Client: How does a small protein hold a site that mixes exposed backbone, basic side chains and hydrophobic patches? The target is the reductase component of 4-nitrophenol 4-monooxygenase/4-nitrocatechol 2-monooxygenase, and the binder is an 86-residue minibinder.

Target sequence: MTETGFGFRATMSRLATGVSVITTCSGSTPIGMTASAVSALSLEPLQLLVCIGNQLYTRTAIAEHGRFAVNVLGEDSEHLARNFAASKRDKFAGVETIDDHGVPVLKEAIAAVVCDVADALPGGDHTIFVGDVRHFEHRVEGRPLVHFGGYFGALKAPC

Starting binder: MAENLTEEEKKVVEKVVKIEPFSSEEDEEKLAEAVKKVFDSLSEEKREKHGELYNEVIKAYDEISGSGNAIVTDLIALLKILLKEL

Computed backbone of the complex, before any changes:
């Protein structure tokens, strides 16, 4: 990464984000990775987007499987964020999931959105996956895990 | 190429250089090992030149201080920088 690229990374780290685990499959093998580049996109039709690095295996798995889920993590699920950010085998060991439309959905998620891949658009060194929403749910009382400047945290309690 | 790379690590380095997708999640673990070995193989001058960046990227990997998407993307970018120094 050039000095300009690192400067941009440092600048963007000031944008607080939620934390999601993107899940899919490679054949029968569950695949999952944390990512923060997730956005609602459309209400008609219902769509969201996720951005995944072009060389990452999760990108290949999403493209080939054609379906993925966005699992929004709650403030009590930092361990899942770290687990799915780690470069390790068997990230799903000890992780409770439900099969939903052929993808694993994390039971601990405070919101889950299951998507068919509608499009895979170029975004520089990333792919922008547009997802057609097939199923969505959330916990009414769910409070988010937040990432800011290399730290995981939580929202301040509402007054 | 760093002298201590395994054959699997060499294949991952080749994919980074050729901008080819990784074949498995295991390639991402091999990427981190390759970055460390390539950095260690640099001259003292070049290690000092890239030391702050290396430490930040490797700390994020070791301490898992970001998303997997960001951590692996940063390892790829760092490896490309370090390979130009060989």
């Amino acid at each position: 990464m050039t000095e300009t690229g690192f400067g941009f990374r440092a600048t963007m780290s000031r944008l607080a984000t939620g934390v999601s685990v993107i899940t899919t499959c490679s054949g029968s093998t569950p695949i999952g990775m944390t990512a923060s580049a997730v956005s609602a996109l459309s209400l008609e039709p219902l769509q969201l987007l996720v951005c995944i690095g072009n060389q990452l295996y999760t990108r290949t798995a999403i493209a080939e499987h054609g379906r993925f889920a966005v699992n929004v993590l709650g403030e009590d699920s930092e361990h899942l964020a770290r687990n799915f950010a780690a470069s390790k085998r068997d990230k799903f060991a000890g992780v409770e999931t439900i099969d939903d439309h052929g993808v694993p959905v994390l039971k601990e998620a405070i919101a889950a959105v299951v998507c068919d891949v509608a499009d895979a658009l170029p975004g520089g060194d990333h792919t922008i996956f547009v997802g057609d929403v097939r199923h969505f749910e959330h916990r009414v009382e769910g409070r988010p895990l937040v990432h800011f400047g290399g730290y995981f945290g939580a929202l301040k309690a509402p007054c | 190429m760093a002298e201590n790379l395994t054959e699997e690590e060499k294949k991952v380095v080749e994919k980074v250089v050729k901008i080819e997708p990784f074949s498995s999640e295991e390639d991402e673990e091999k990427l981190a090992e390759a970055v460390k070995k390539v950095f260690d193989s640099l001259s003292e001058e070049k290690r000092e030149k890239h030391g702050e960046l290396y430490n930040e990227v490797i700390k994020a990997y070791d301490e898992i201080s970001g998303s997997g998407n960001a951590i692996v993307t940063d390892l790829i970018a760092l490896l490309k920088i370090l390979l130009k120094e060989l």

Consultant: It needs a partner for each kind of surface. All structures and outcomes here are computed, not measured in an experiment. At the start, binder F22 makes backbone hydrogen bonds with target Q55, as binder G68 and N69 do with target T34. Binder E25, E26 and D74 form salt bridges with target K91, R89 and R9, respectively, while binder L53, V57 and I81 surround target F6. Each step mutates the best design so far, called the template.

Client: What does S67H do, in the loop before helix 4?

Consultant: It ranks far worse than the template. Binder S67 rests against target T34 and A35, whereas the histidine variant has no reliable placement on the target. An imidazole ring may be too bulky so close to the paired backbones. Serine stays.

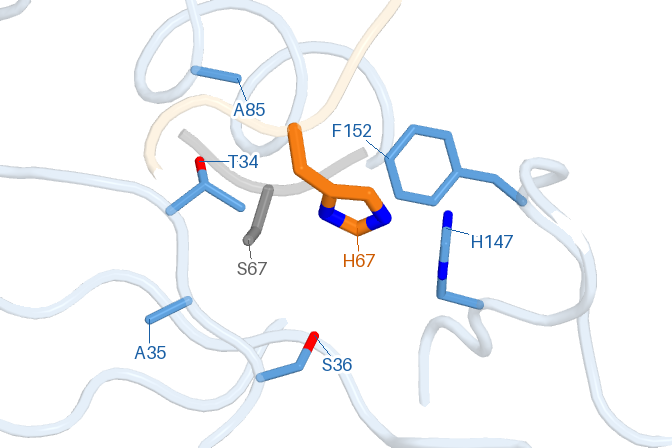
S67H near target T34, A35 and H147, with the old side chain gray, the new one orange and target residues blue. In every panel, a dashed line is a polar contact in that particular model; the text counts only contacts that most of the models share.

Client: And S23I, in the loop before helix 2?

Consultant: It is predicted to weaken binding greatly. Binder S23 only grazes target Y57, and with isoleucine the binding arrangement becomes uncertain. So faint a contact cannot explain the loss, though the loop may accommodate a small polar residue more easily. The template is unchanged.

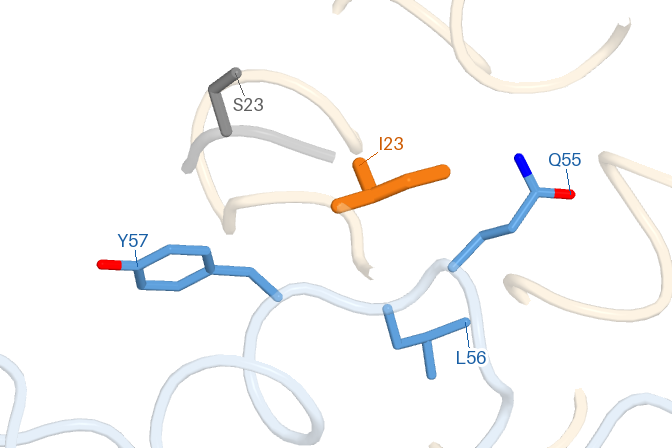
S23I laid onto the template's pose, beside target Q55, L56 and Y57.

Client: How does E26D fare, in helix 2?

Consultant: It underperforms badly in silico. Binder E26 lies against target R89 and forms a salt bridge with it, but the aspartate variant cannot be placed with confidence. Aspartate keeps the charge and is one methylene shorter, which suggests that reach matters here. Glutamate remains.

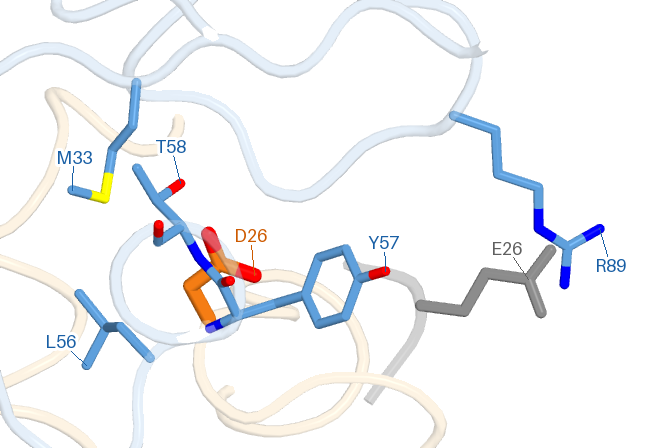
E26D superimposed on the template's pose, with target Y57 and R89.

Client: What about L53I, in helix 3?

Consultant: It ranks about the same. Leucine and isoleucine both rest on target F6, so this hydrophobic contact appears to tolerate a shift in side-chain branching. The template keeps leucine.

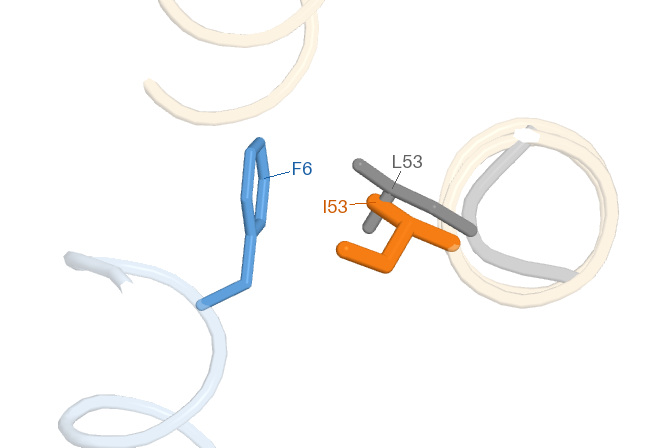
L53I beside target F6.

Client: What happens with S24L, just before helix 2?

Consultant: The modelled interaction gets much weaker. Binder S24 has only a glancing contact with target Y57, and the leucine variant yields no dependable complex. Serine often caps the start of a helix, a role leucine cannot fill, but that is an inference the contacts do not establish. The mutation is dropped.

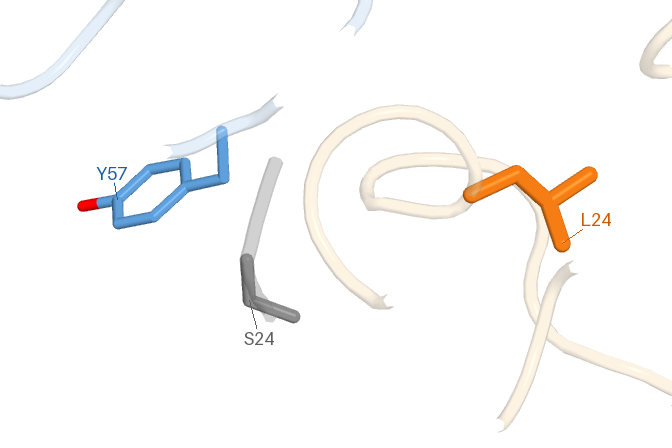
S24L laid onto the template's pose, near target Y57.

Client: And I64W, in the loop after helix 3?

Consultant: That ranks far worse. Binder I64 sits against target R82, A85 and A86, and its backbone hydrogen-bonds to that arginine. With tryptophan, the binder's position is uncertain. The large indole probably crowds this surface, and it is not carried forward.

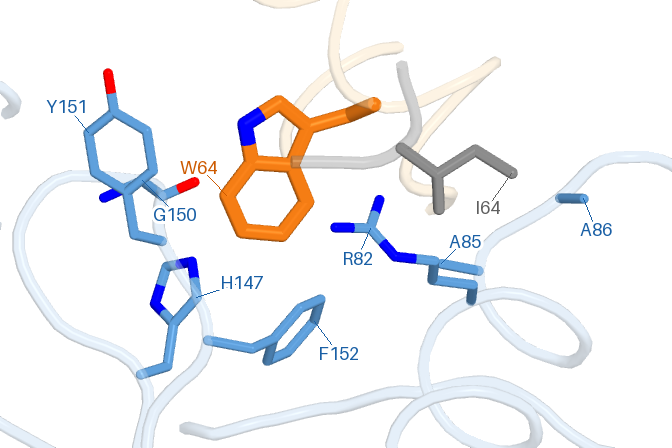
I64W among target R82, A85, A86 and F152.

Client: What does P21F do, in the loop after helix 1?

Consultant: It underperforms by a wide margin in silico. Binder P21 lightly brushes target N54, Q55 and T60, while the phenylalanine variant has no trustworthy placement. Proline restricts the backbone and may help position neighboring binder F22 to pair with target Q55. Proline stays.

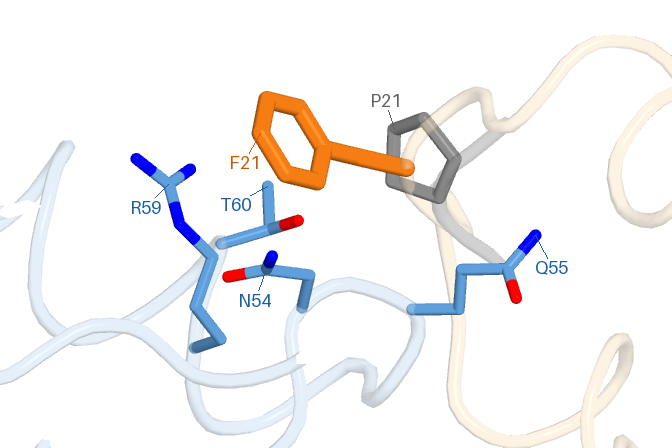
P21F near target N54, Q55 and T60.

Client: How about D74E, in helix 4?

Consultant: It is predicted to weaken binding sharply. Both acids contact target R9 and form a salt bridge with it, and glutamate also reaches target F6. Elsewhere, however, binder S67 loses its packing against target T34. The longer side chain may shift the binder, so retaining a salt bridge does not guarantee the same fit. The template keeps aspartate.

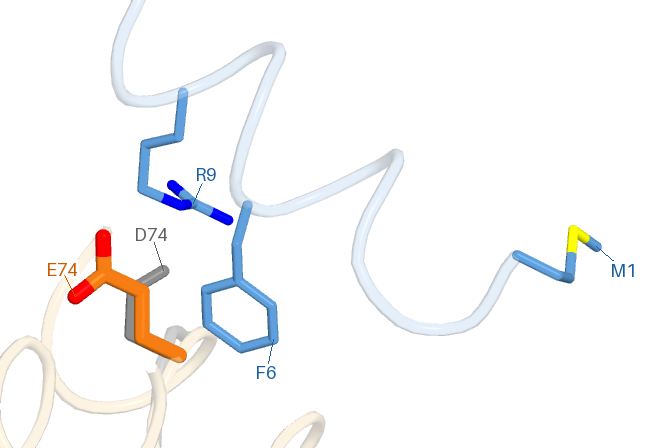
D74E with target M1, F6 and R9.

Client: What comes of E20D, in the loop after helix 1?

Consultant: It ranks far worse and is set aside. Binder E20 hydrogen-bonds to target Q55 through its backbone, and the aspartate variant gives no reliable arrangement. Aspartate has the same backbone groups, so that contact does not explain the result. A change in preferred loop shape is one possibility.

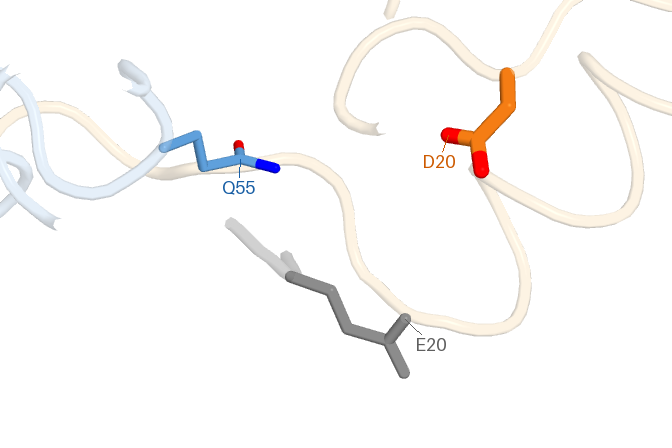
E20D overlaid on the template's pose, beside target Q55.

Client: And I71E, in helix 4?

Consultant: The modelled interaction becomes far weaker. Binder I71 only just reaches target A85, and the glutamate variant cannot be positioned with confidence. A charge in place of a hydrophobic side chain could disturb the binder's own packing or be costly to shield from water. Isoleucine remains.

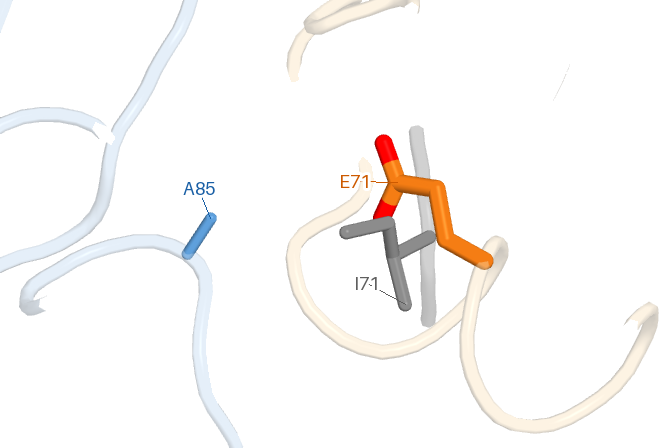
I71E beside target A85.

Client: Back at position 74, what does D74L do?

Consultant: It underperforms heavily in silico. Leucine cannot form aspartate's salt bridge with target R9, and no dependable complex emerges. Together with D74E, this suggests that the position needs both negative charge and a short side chain. Aspartate stays.

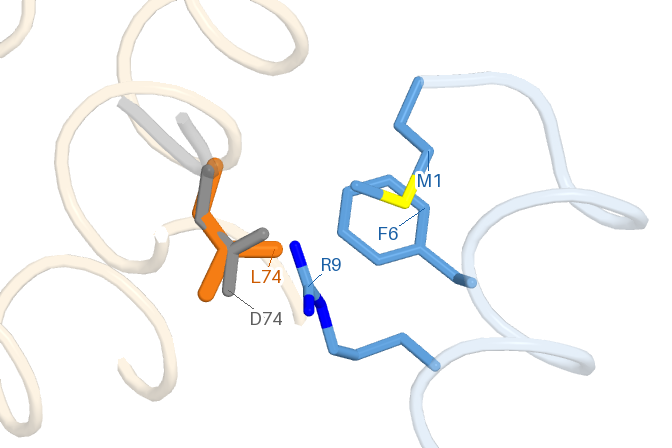
D74L laid onto the template's pose, with target M1, F6 and R9.

Client: How does E28Q fare, in helix 2?

Consultant: It ranks worse. Both side chains hydrogen-bond to the backbone of target Y57, and in the variant binder E25 gains packing against target K91. Those contacts do not account for the decline. Negative charge may be useful near this basic part of the target. The template keeps glutamate.

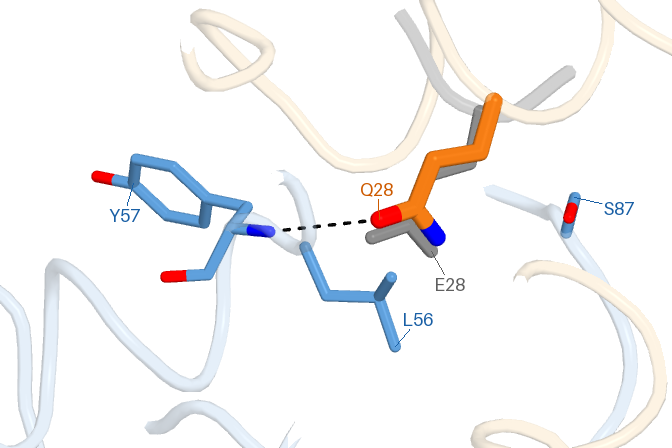
E28Q near target L56, Y57 and S87.

Client: What about A77I, in helix 4?

Consultant: The modelled interaction is essentially unchanged. Alanine and isoleucine both touch target M1, so there seems to be room for more hydrophobic bulk but no reward for it. Alanine is retained.

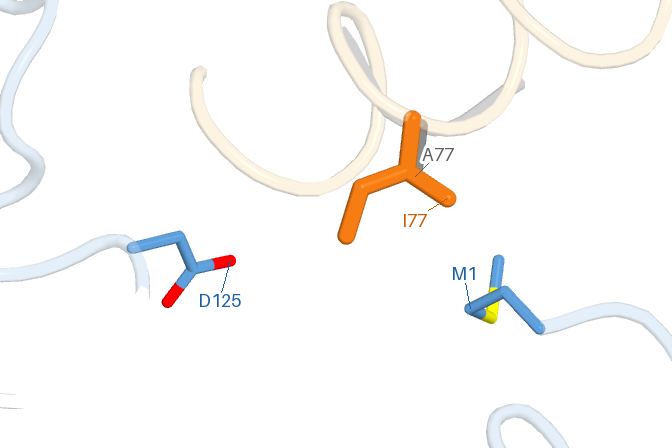
A77I with target M1 and D125.

Client: Returning to helix 2, what happens with E26L?

Consultant: It is predicted to weaken binding severely. Leucine offers a hydrocarbon surface but cannot replace the salt bridge to target R89, and the variant's placement is unreliable. Read alongside E26D, this suggests that the present template depends on glutamate's length as well as its charge. The mutation is discarded.

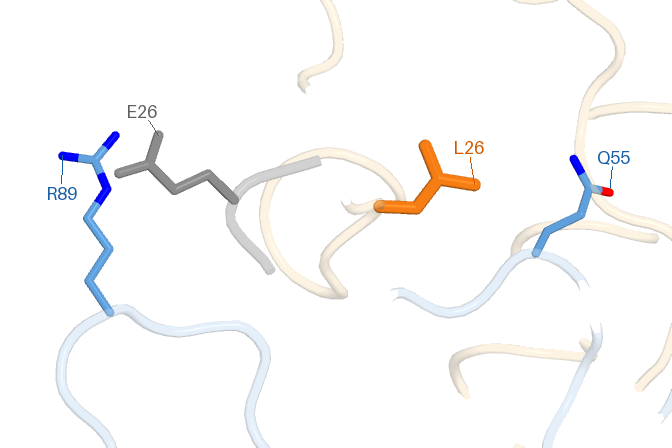
E26L superimposed on the template's pose, with target Q55 and R89.

Client: And I64G, in the loop after helix 3?

Consultant: It outperforms the template in silico. Glycine gives up isoleucine's packing and the backbone hydrogen bond to target R82, merely skimming target A81, R82, A85 and F152. Elsewhere, binder E28 gains a hydrogen bond to target S87, and binder Y61 and I71 settle against target A86 and A85, respectively. Target T34 loses its packing with binder S67 and its backbone pairing with binder N69.

Less bulk or greater flexibility may let the binder reseat itself, which would also fit the tryptophan result. The I64G design becomes the template.

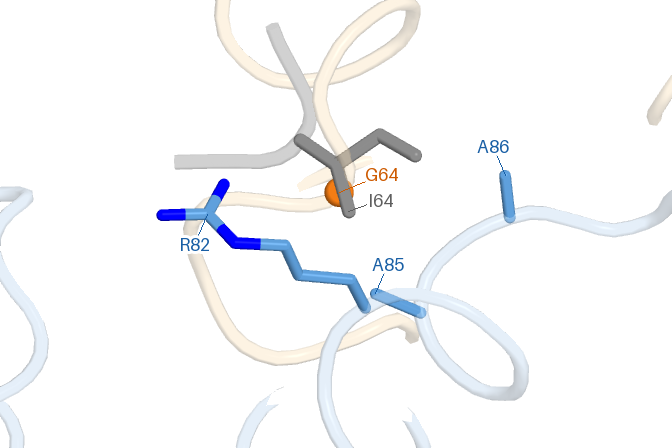
I64G beside target R82, A85 and A86.

Client: On that template, what does I19G do, in the loop after helix 1?

Consultant: The modelled interaction gets stronger. Binder position 19 makes only marginal contact with target Q55 before and after, and the changes appear elsewhere. Binder S67 and N69 recover their contacts with target T34, while binder I71 loses its packing against target A85. A more flexible loop may let both backbone-pairing regions fit at once. The template now carries I19G and I64G.

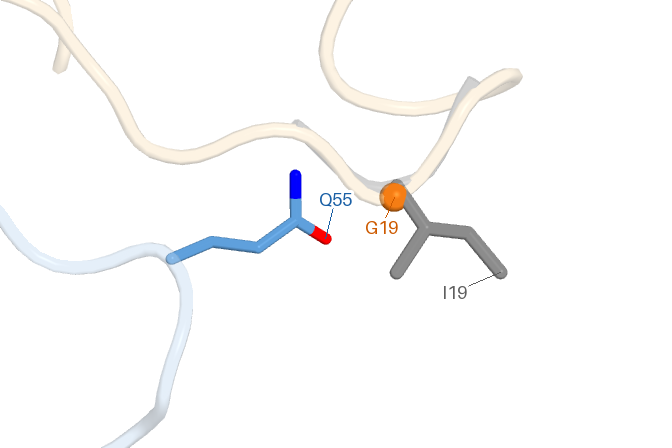
I19G beside target Q55.

Client: How does S24L fare in this background?

Consultant: It ranks worse. Leucine, like serine, hardly reaches target Y57. Binder E25 loses its packing against target I31, and target K88 loses both its packing with binder Y61 and its salt bridge with binder D62. The loop mutation seems to disturb how the helices sit. Serine is favored in both backgrounds and stays.

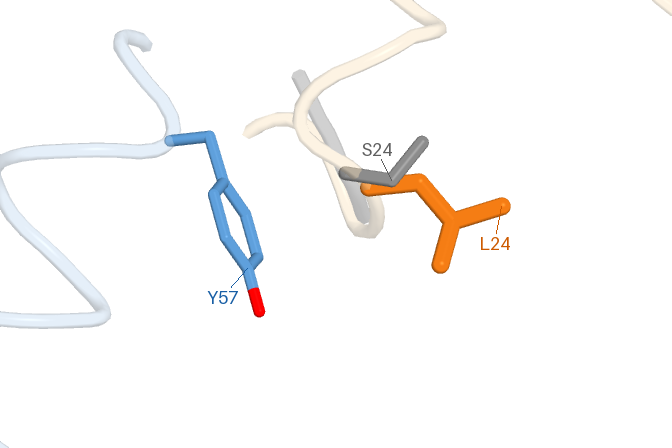
S24L near target Y57.

Client: And S23M, next to it?

Consultant: It underperforms in silico and is not kept. Methionine, like serine, only brushes target Y57. Binder S65 gains a hydrogen bond to target R82, and binder N69 gains packing against target I52 and a hydrogen bond to target H126. However, target T34 again loses its packing with binder S67 and its backbone pairing with binder N69. The new contacts apparently do not compensate, and, as with S23I, a larger hydrophobic residue seems ill suited to this position.

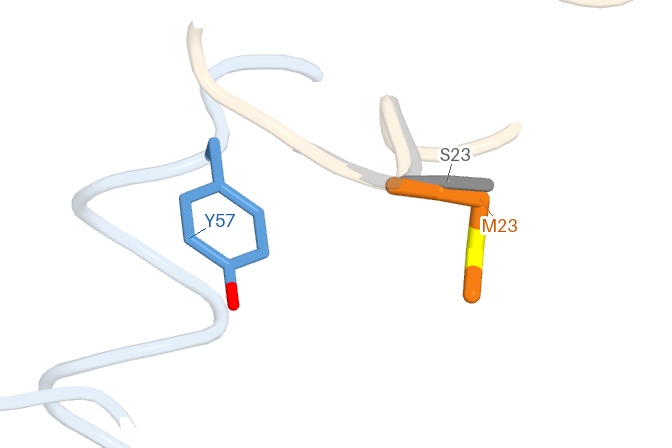
S23M near target Y57.

Client: Which design is best overall?

Consultant: The one combining I19G and I64G. It ranks better than the start, and its interface is predicted with confidence.

Final binder: MAENLTEEEKKVVEKVVKGEPFSSEEDEEKLAEAVKKVFDSLSEEKREKHGELYNEVIKAYDEGSGSGNAIVTDLIALLKILLKEL

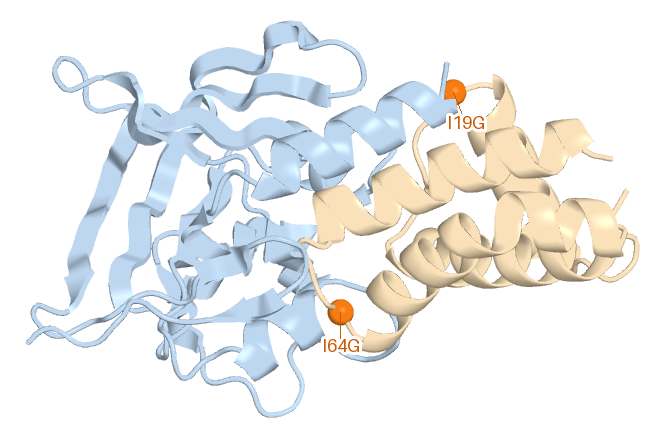
The whole final complex, with the target pale blue, the binder pale orange and the changed positions, I19G and I64G, as orange spheres.

Client: So what does this target want from a binder?

Consultant: The predictions favor backbone pairing in two regions: binder F22 with target Q55, and binder G68 and N69 with target T34. The amide of binder N69 also reaches the backbone of target C51 and G53. Hydrophobic side chains support these contacts, with binder L53, V57, A77 and I81 around target F6, binder V72 against target L56, and binder Y61 against target A86 and K88. Isoleucine is tolerated at binder positions 53 and 77, without a gain.

They also favor acids facing the target's bases: binder E25 with target K91, binder D62 with target K88, and the short binder D74 with target R9. Glutamate is preferred at binder positions 20, 26 and 28 in the starting design, although the salt bridge to target R89 is absent from the final model.

In the binder's loops, the predictions favor glycine at 19 and 64, proline at 21 and serine at 23, 24 and 67. They argue against bulky replacements in those loops, a negative charge at binder position 71, and treating aspartate and glutamate as interchangeable.